User: The target is an ABM domain-containing protein from the Terrabacteria group: MPFMIRFDQGTVTVEQYHAINQGLEDAGQGNPVGREYHVGYIEDDGRLSVVDIWDSMENFETFGETLLPVLEAVGADAGEPRILPVDNIILGQ

The starting binder is this nanobody: EVQLVESGGGLVQAGESLRLSCAASGSIRYPSEYGWYRQPPGKQREGVAAILLWGRLEYAESVKGRFAISKANAKNTVYLQMNSLRPEDTAVYYCKVRKNKRDYWGQGTQVTVSS

Co-folded model of the target and the binder:
């Protein structure tokens, strides 16, 4: 069962988001196993939030071992993720 | 570095409750695990409760429904609420924090449950 992961409780800036992505790439986790979709989106106040779809909690937990040190190195506060089970995914054209 | 100090242990009667605290000093930005372990007399250290990524809770079968782990990020403190204590819960209880793939341990606090 896939899970939707929302990082929308933090204070990540667009600049920090790109630094985080670079840190993940540098650690070999730019395209982590199990992440089906990643959307970085801009809130009305300019903060960057993320929606991911992950194939399993196990893969998301494994990813966290790389993500957390990268967040610390960038100095970003991503907040606690909201974790929601996915009922359905309909692909676009 | 992270230093951990447990408190709240003591002598209680079976059926009573205790709340253990683990105060962290130093930087614990982005830990991957908080845990409580215990070492009963004459036995090896065993896991009791953990907060894993991403907030997933795990408990030893022997304590499920009786113990609850929680954390207060603003206080850099991890708690273990222990209800319905039994003589078998007698042990030295240790706090653990995992960060950057390293484990940090407290010195332990004694819990003794008399019948």

What is the site like?

Model: The target offers a helical surface mixing greasy residues such as Phe60 and Leu68 with acidic Glu61, Glu65 and Glu72. Nearby are the Ala76–Pro81 loop and strand residues Phe7 and Ile83. Numbering is sequential along each chain, following no antibody scheme. All structures and binding effects here are model predictions, not experimental findings.

User: The first trial edits the binder's CDR2: leucine 53 to glutamine and tryptophan 54 to leucine. What happens?

Model: Leu53 rests against target Glu61, Gly64 and Leu68. Trp54 fills a greasy patch including Phe7, Phe60, Leu68 and Ile83, and hydrogen-bonds to Phe60's backbone. Predicted affinity falls, and no reliable pose emerges. Both edits remove hydrophobic surface, a plausible cause.

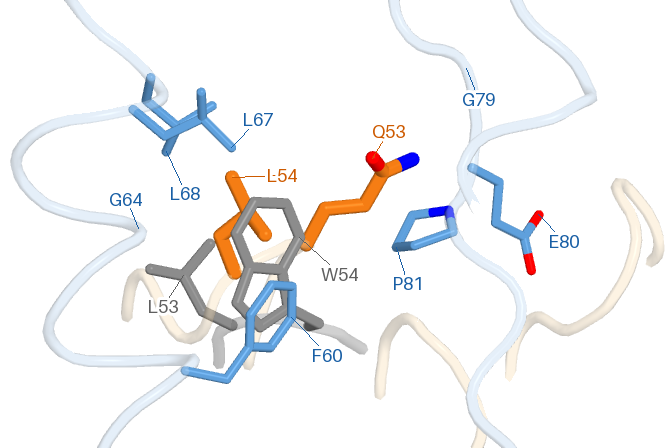
Tryptophan 54 to leucine and leucine 53 to glutamine near Phe60 and Leu68, with old side chains gray, new ones orange and target residues blue. The close-ups each come from a single predicted structure, whose polar contacts are dashed; some don't hold up in repeat predictions, and the text doesn't count them.

User: Next come tryptophan 54 to phenylalanine and lysine 99 to histidine. In CDR3, Lys99 forms a salt bridge with target Glu72.

Model: Computed binding goes down, with placement uncertain. Phenylalanine lacks tryptophan's hydrogen-bond donor and histidine is mostly uncharged, so either could contribute.

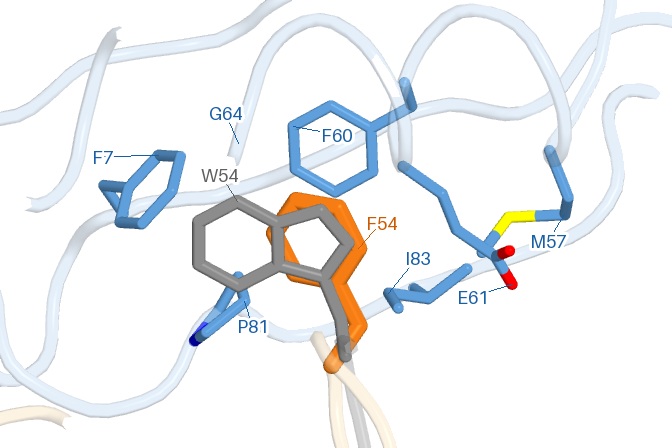
Tryptophan 54 to phenylalanine, overlaid on the earlier pose near target Phe7 and Phe60.

User: What about tyrosine 30 to valine with asparagine 100 to phenylalanine?

Model: CDR1's Tyr30 lies against target Leu68, Leu71 and Glu72 and hydrogen-bonds to the backbone of Ala76 and Ala78. Asn100 only grazes Pro69 and Glu72. The pair is predicted to destabilize the complex, leaving no dependable pose. Valine probably cannot span helix and loop as tyrosine does.

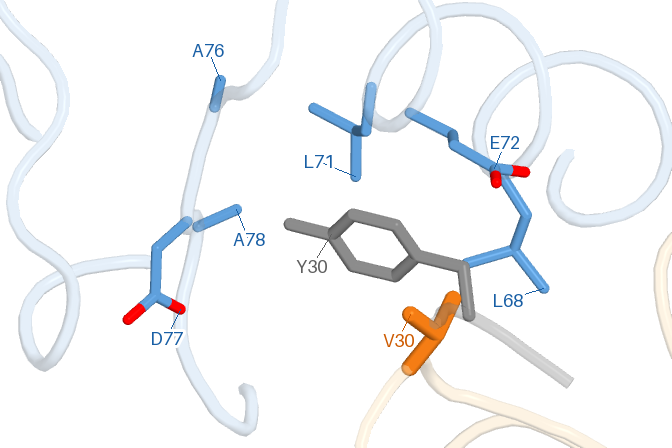
Tyrosine 30 to valine near target Leu68, Leu71 and Ala76.

User: And tryptophan 54 to valine with asparagine 100 to arginine, at the greasy patch and that grazing contact?

Model: This is a poorer predicted binder, with no trustworthy placement. Valine may leave the patch underfilled, though arginine's effect is not isolated.

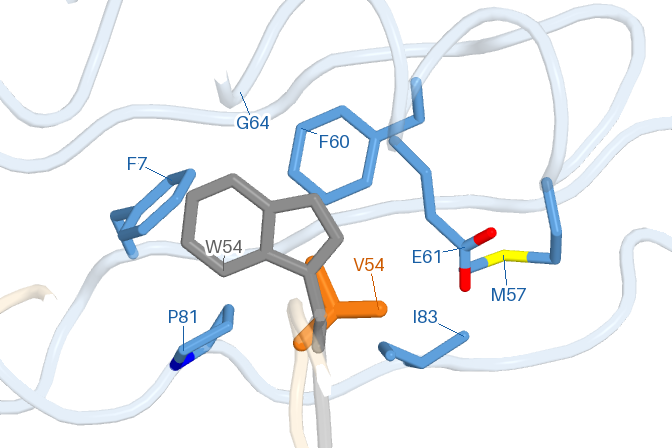
Tryptophan 54 to valine near target Phe7, Phe60 and Ile83.

User: Now leucine 53 to histidine, arginine 56 to lysine and lysine 99 to threonine. Arg56 and Lys99 pair with target Glu61 and Glu72, respectively.

Model: By the model, the variant is less likely to bind. Its pose is unresolved, but threonine cannot form a salt bridge, which may matter.

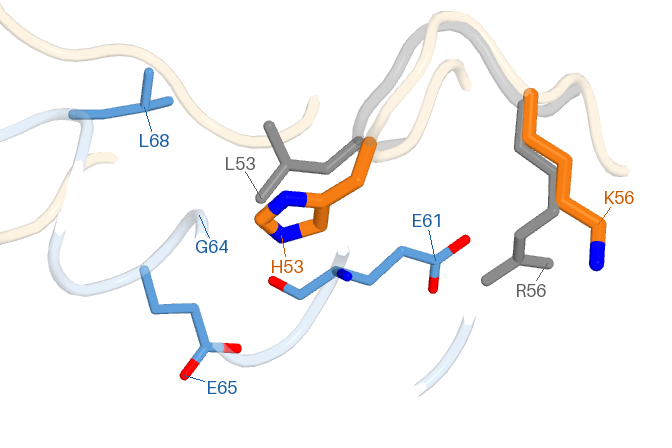
Leucine 53 to histidine and arginine 56 to lysine, overlaid on the earlier pose near target Glu61 and Leu68.

User: How about leucine 53 to tyrosine and lysine 99 to tyrosine, replacing a helix contact and that Glu72 bridge?

Model: Predicted affinity falls, without a settled pose. Crowding against the helix or the lost charge could be responsible. The starting design remains the incumbent.

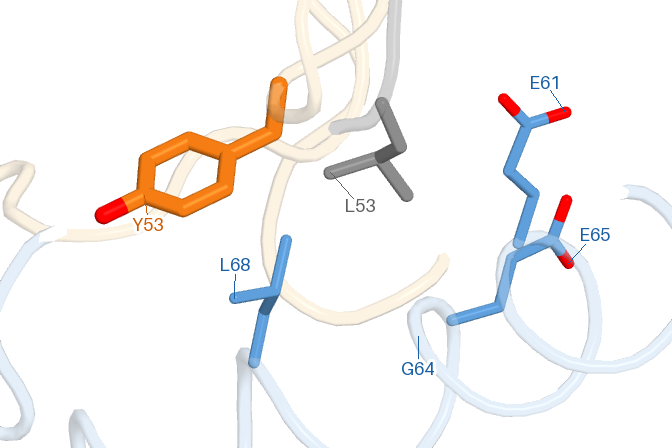
Leucine 53 to tyrosine near target Gly64 and Leu68.

User: Then proline 31 to isoleucine and lysine 101 to arginine. The old residues merely brush target Leu68 and Glu65, respectively.

Model: Computed binding goes up, and both edits enter the incumbent. Arg101 lies against target Glu65 and hydrogen-bonds to its backbone and to Thr66. Ile31 stays marginal, while binder Asn100 settles against Pro69 and Tyr30 loses its Ala78 bond. Arginine's broad, donor-rich tip likely helps, although the edits are not separated.

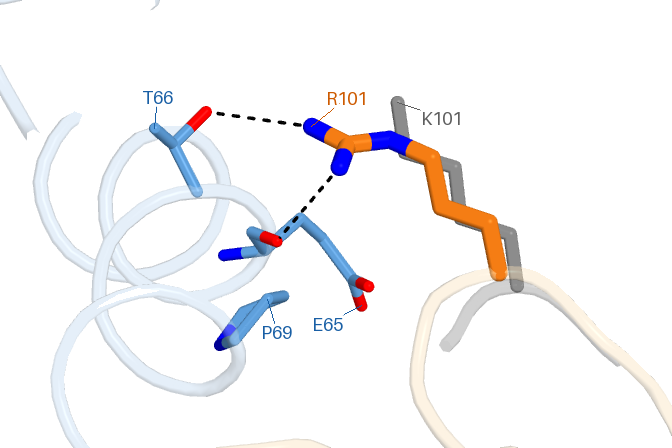
Lysine 101 to arginine near target Glu65, Thr66 and Pro69.

User: What of serine 32 to asparagine, leucine 52 to arginine and leucine 53 to methionine?

Model: Ser32 skims target Glu65 and Leu68, Leu52 has no lasting contact, and Leu53 now meets Gly64 and Leu68. The result is a better predicted binder and the new incumbent. Met53 lies along target Glu61, Gly64 and Glu65, while Asn32 and Arg52 make little or no contact. Flexible methionine may follow the helix more closely, and arginine may complement the acidic surface.

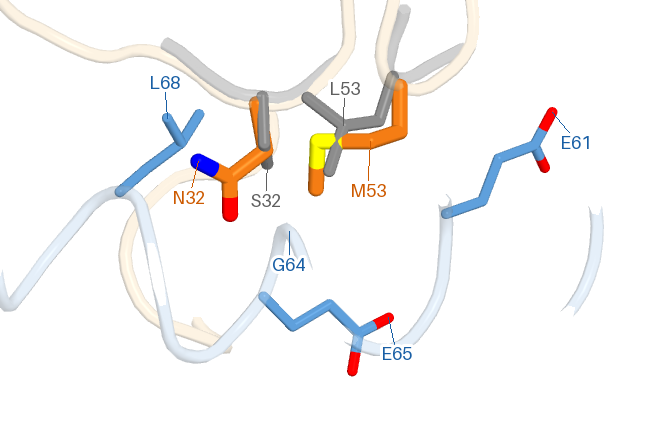
Leucine 53 to methionine and serine 32 to asparagine near target Glu61, Gly64 and Glu65.

User: Next are arginine 29 to glutamate, asparagine 32 to histidine and lysine 99 to arginine.

Model: Arg29 lightly touches target Glu72, Ala76 and Asp77, Asn32 grazes Leu68, and Lys99 pairs with Glu72. Predicted affinity falls sharply. In a different pose, His32 meets target Glu80 and Ile83, while Glu29 and Arg99 hold no steady contact. Placing glutamate near acidic residues may cause repulsion.

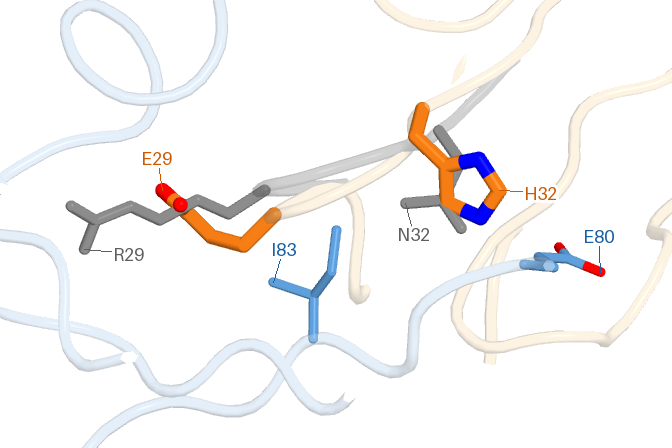
Asparagine 32 to histidine and arginine 29 to glutamate, with the old binder overlaid on the new pose near target Glu80 and Ile83.

User: And tyrosine 30 to asparagine with methionine 53 to arginine? Tyr30 still links the target helix to Ala76, and Met53 covers Gly64.

Model: Computed binding drops steeply, and no credible pose remains. Polar replacements probably suit these close, largely nonpolar contacts poorly.

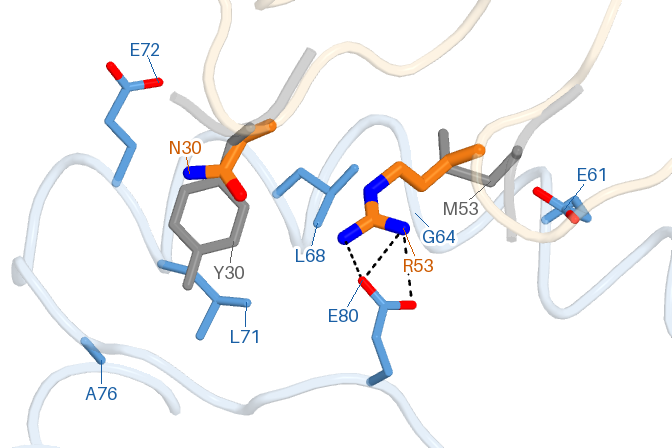
Tyrosine 30 to asparagine and methionine 53 to arginine near target Gly64, Leu68 and Leu71.

User: At those same contacts, what about tyrosine 30 to lysine and methionine 53 to serine?

Model: The model finds this far less likely to bind and cannot place it reliably. Lysine lacks the ring and serine is short, so both contacts may suffer.

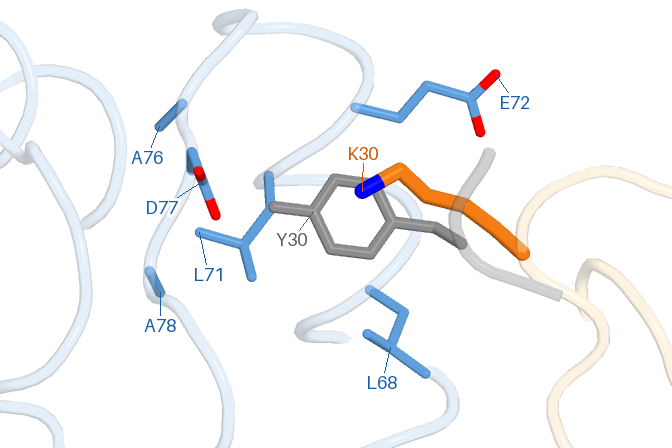
Tyrosine 30 to lysine near target Leu68, Leu71 and Glu72.

User: Now methionine 53 to leucine, glutamate 58 to isoleucine and arginine 101 to lysine. Met53 and Arg101 hold the target helix, while binder Glu58 has no regular partner.

Model: These are predicted to destabilize the complex. Leu53 meets target Gly64 and Leu68, Ile58 stays clear, and Lys101 touches Glu65 without arginine's hydrogen bonds. Binder Asn32 and Arg52 gain contacts, but Trp54 loses some. The two reversions plausibly account for the decline.

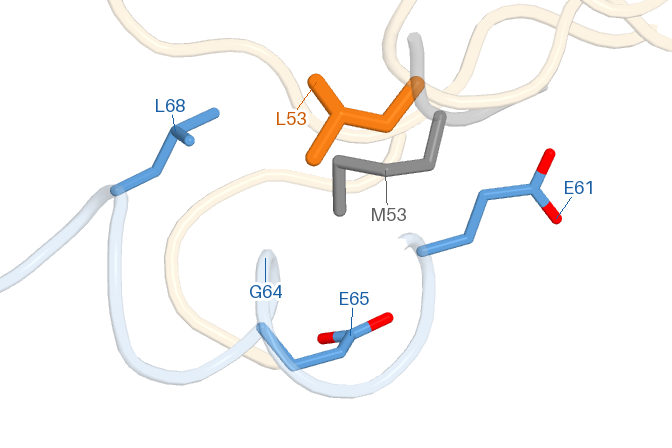
Methionine 53 to leucine near target Glu61, Gly64 and Leu68.

User: What about lysine 99 to methionine and arginine 101 to serine, the partners of target Glu72 and of Glu65 and Thr66?

Model: That gives a much poorer predicted binder of uncertain pose. Stripping these positive charges probably weakens attraction to the acidic helix.

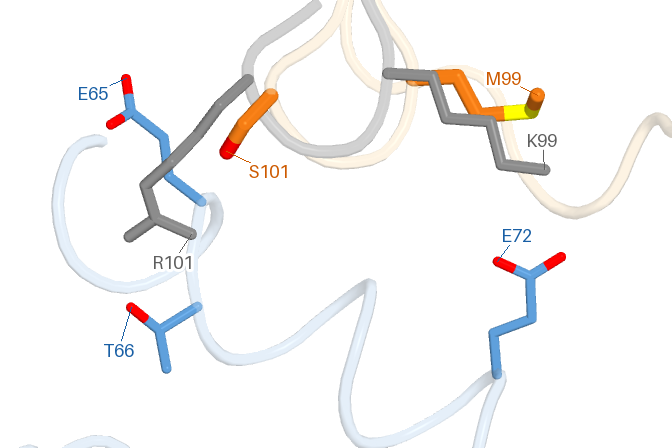
Arginine 101 to serine and lysine 99 to methionine, overlaid on the earlier pose near target Glu65, Thr66 and Glu72.

User: And methionine 53 to leucine, lysine 99 to tyrosine and arginine 101 to glycine, all at helix contacts?

Model: Predicted affinity falls a long way, with no convincing placement. The same charges disappear, suggesting a shared cause.

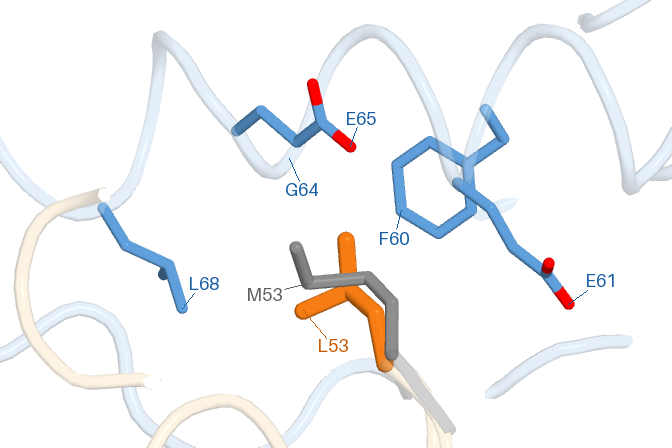
Methionine 53 to leucine, overlaid on the earlier pose near target Glu61 and Gly64.

User: Then tyrosine 30 to threonine and arginine 101 to lysine. The old residues hydrogen-bond to target Ala76 and to Glu65 and Thr66, respectively.

Model: Computed binding goes down markedly, and the pose shifts. Thr30 has no steady contact, and Lys101 touches Glu65 without those bonds. Binder Trp54 leaves target Phe7, and binder Glu58 approaches the like-charged target Glu58. Losing tyrosine's reach may let the nanobody slide.

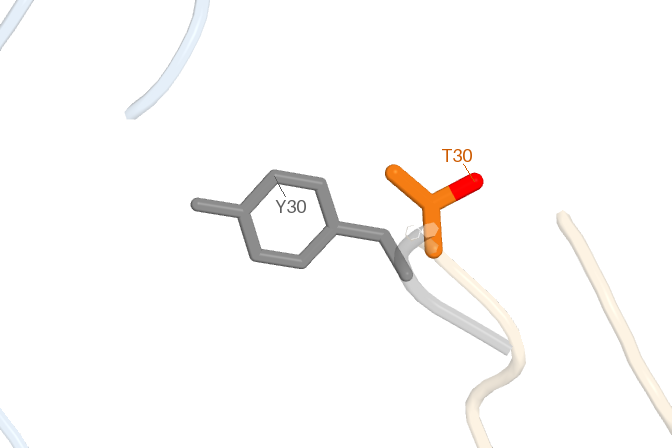
Tyrosine 30 to threonine, with the old binder overlaid on the new pose and no target residue close enough to draw.

User: How about glycine 55 to valine and glutamate 58 to isoleucine? Neither CDR2 residue steadily touches the target.

Model: Predicted affinity rises, making this the incumbent. Val55 reaches target Ile83, while Ile58 stays clear. Binder Asn32 bonds to Gly64's backbone, Arg52 meets Glu61, and Met53 trades Glu65 for Phe60, which Trp54 releases. Added hydrophobic contact may help, as may removing a negative charge, though Ile58 also appeared in a poorer variant.

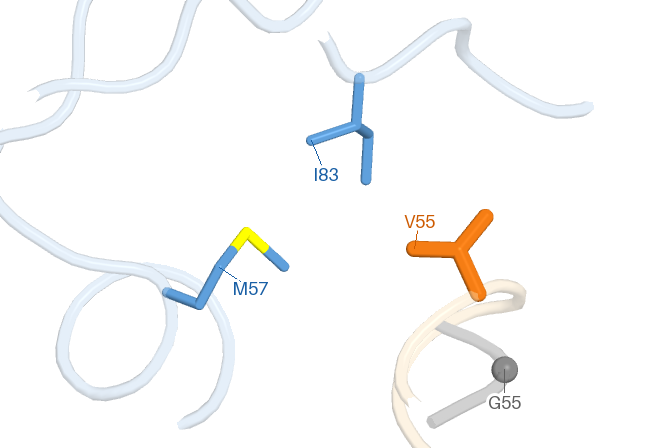
Glycine 55 to valine near target Met57 and Ile83.

User: What about tyrosine 30 to arginine, isoleucine 31 to leucine and arginine 56 to serine?

Model: Tyr30 spans the target's helix and loop, Ile31 brushes Leu68, and Arg56 touches Met57 and forms salt bridges with target Glu58 and Glu61. The edits are predicted to destabilize the complex severely, leaving the pose undetermined. Losing both ring and bridges is the likely reason.

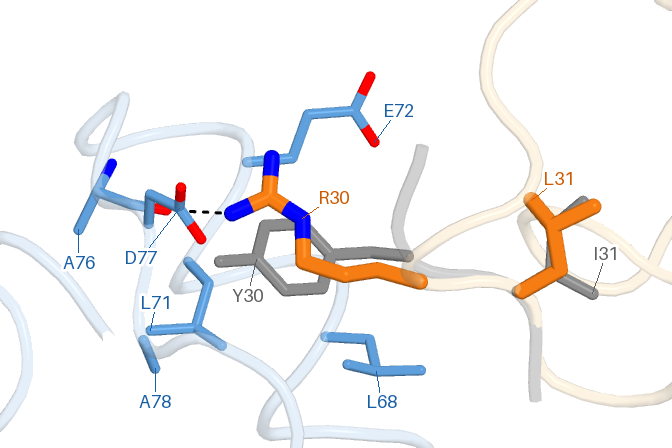
Tyrosine 30 to arginine and isoleucine 31 to leucine near target Leu68, Glu72 and Ala76.

User: Which design is best overall?

Model: The incumbent, carrying Ile31, Asn32, Arg52, Met53, Val55, Ile58 and Arg101, is a far better predicted binder than the start, with a confidently modelled interface. Its sequence is: EVQLVESGGGLVQAGESLRLSCAASGSIRYINEYGWYRQPPGKQREGVAAIRMWVRLIYAESVKGRFAISKANAKNTVYLQMNSLRPEDTAVYYCKVRKNRRDYWGQGTQVTVSS

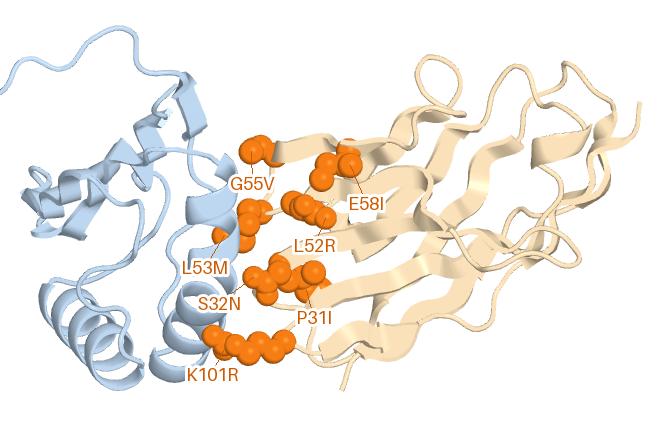
The final complex, with target pale blue, binder pale orange and side chains differing from the start as orange spheres.

User: What does this target want from a binder?

Model: The predictions favor a hydrophobic center ringed by positive charge. Binder Tyr30 supplies a ring for target Leu68 and Leu71 and hydrogen bonds to the loop backbone. Trp54 covers Phe7, Leu68 and Pro81, flanked by flexible Met53 over Gly64 and small, greasy Val55 at Ile83. Around them, binder Arg29, Arg56, Arg98 and Lys99 pair with target Asp77, Glu58 and Glu61, Glu65, and Glu72, respectively, while Arg101 hydrogen-bonds to the helix.

The predictions disfavor replacing Tyr30 or Trp54, putting polar residues at 53, removing CDR3's positive charges, or bringing acidic side chains toward this site. Because the edits came in groups, each single-position preference remains an inference.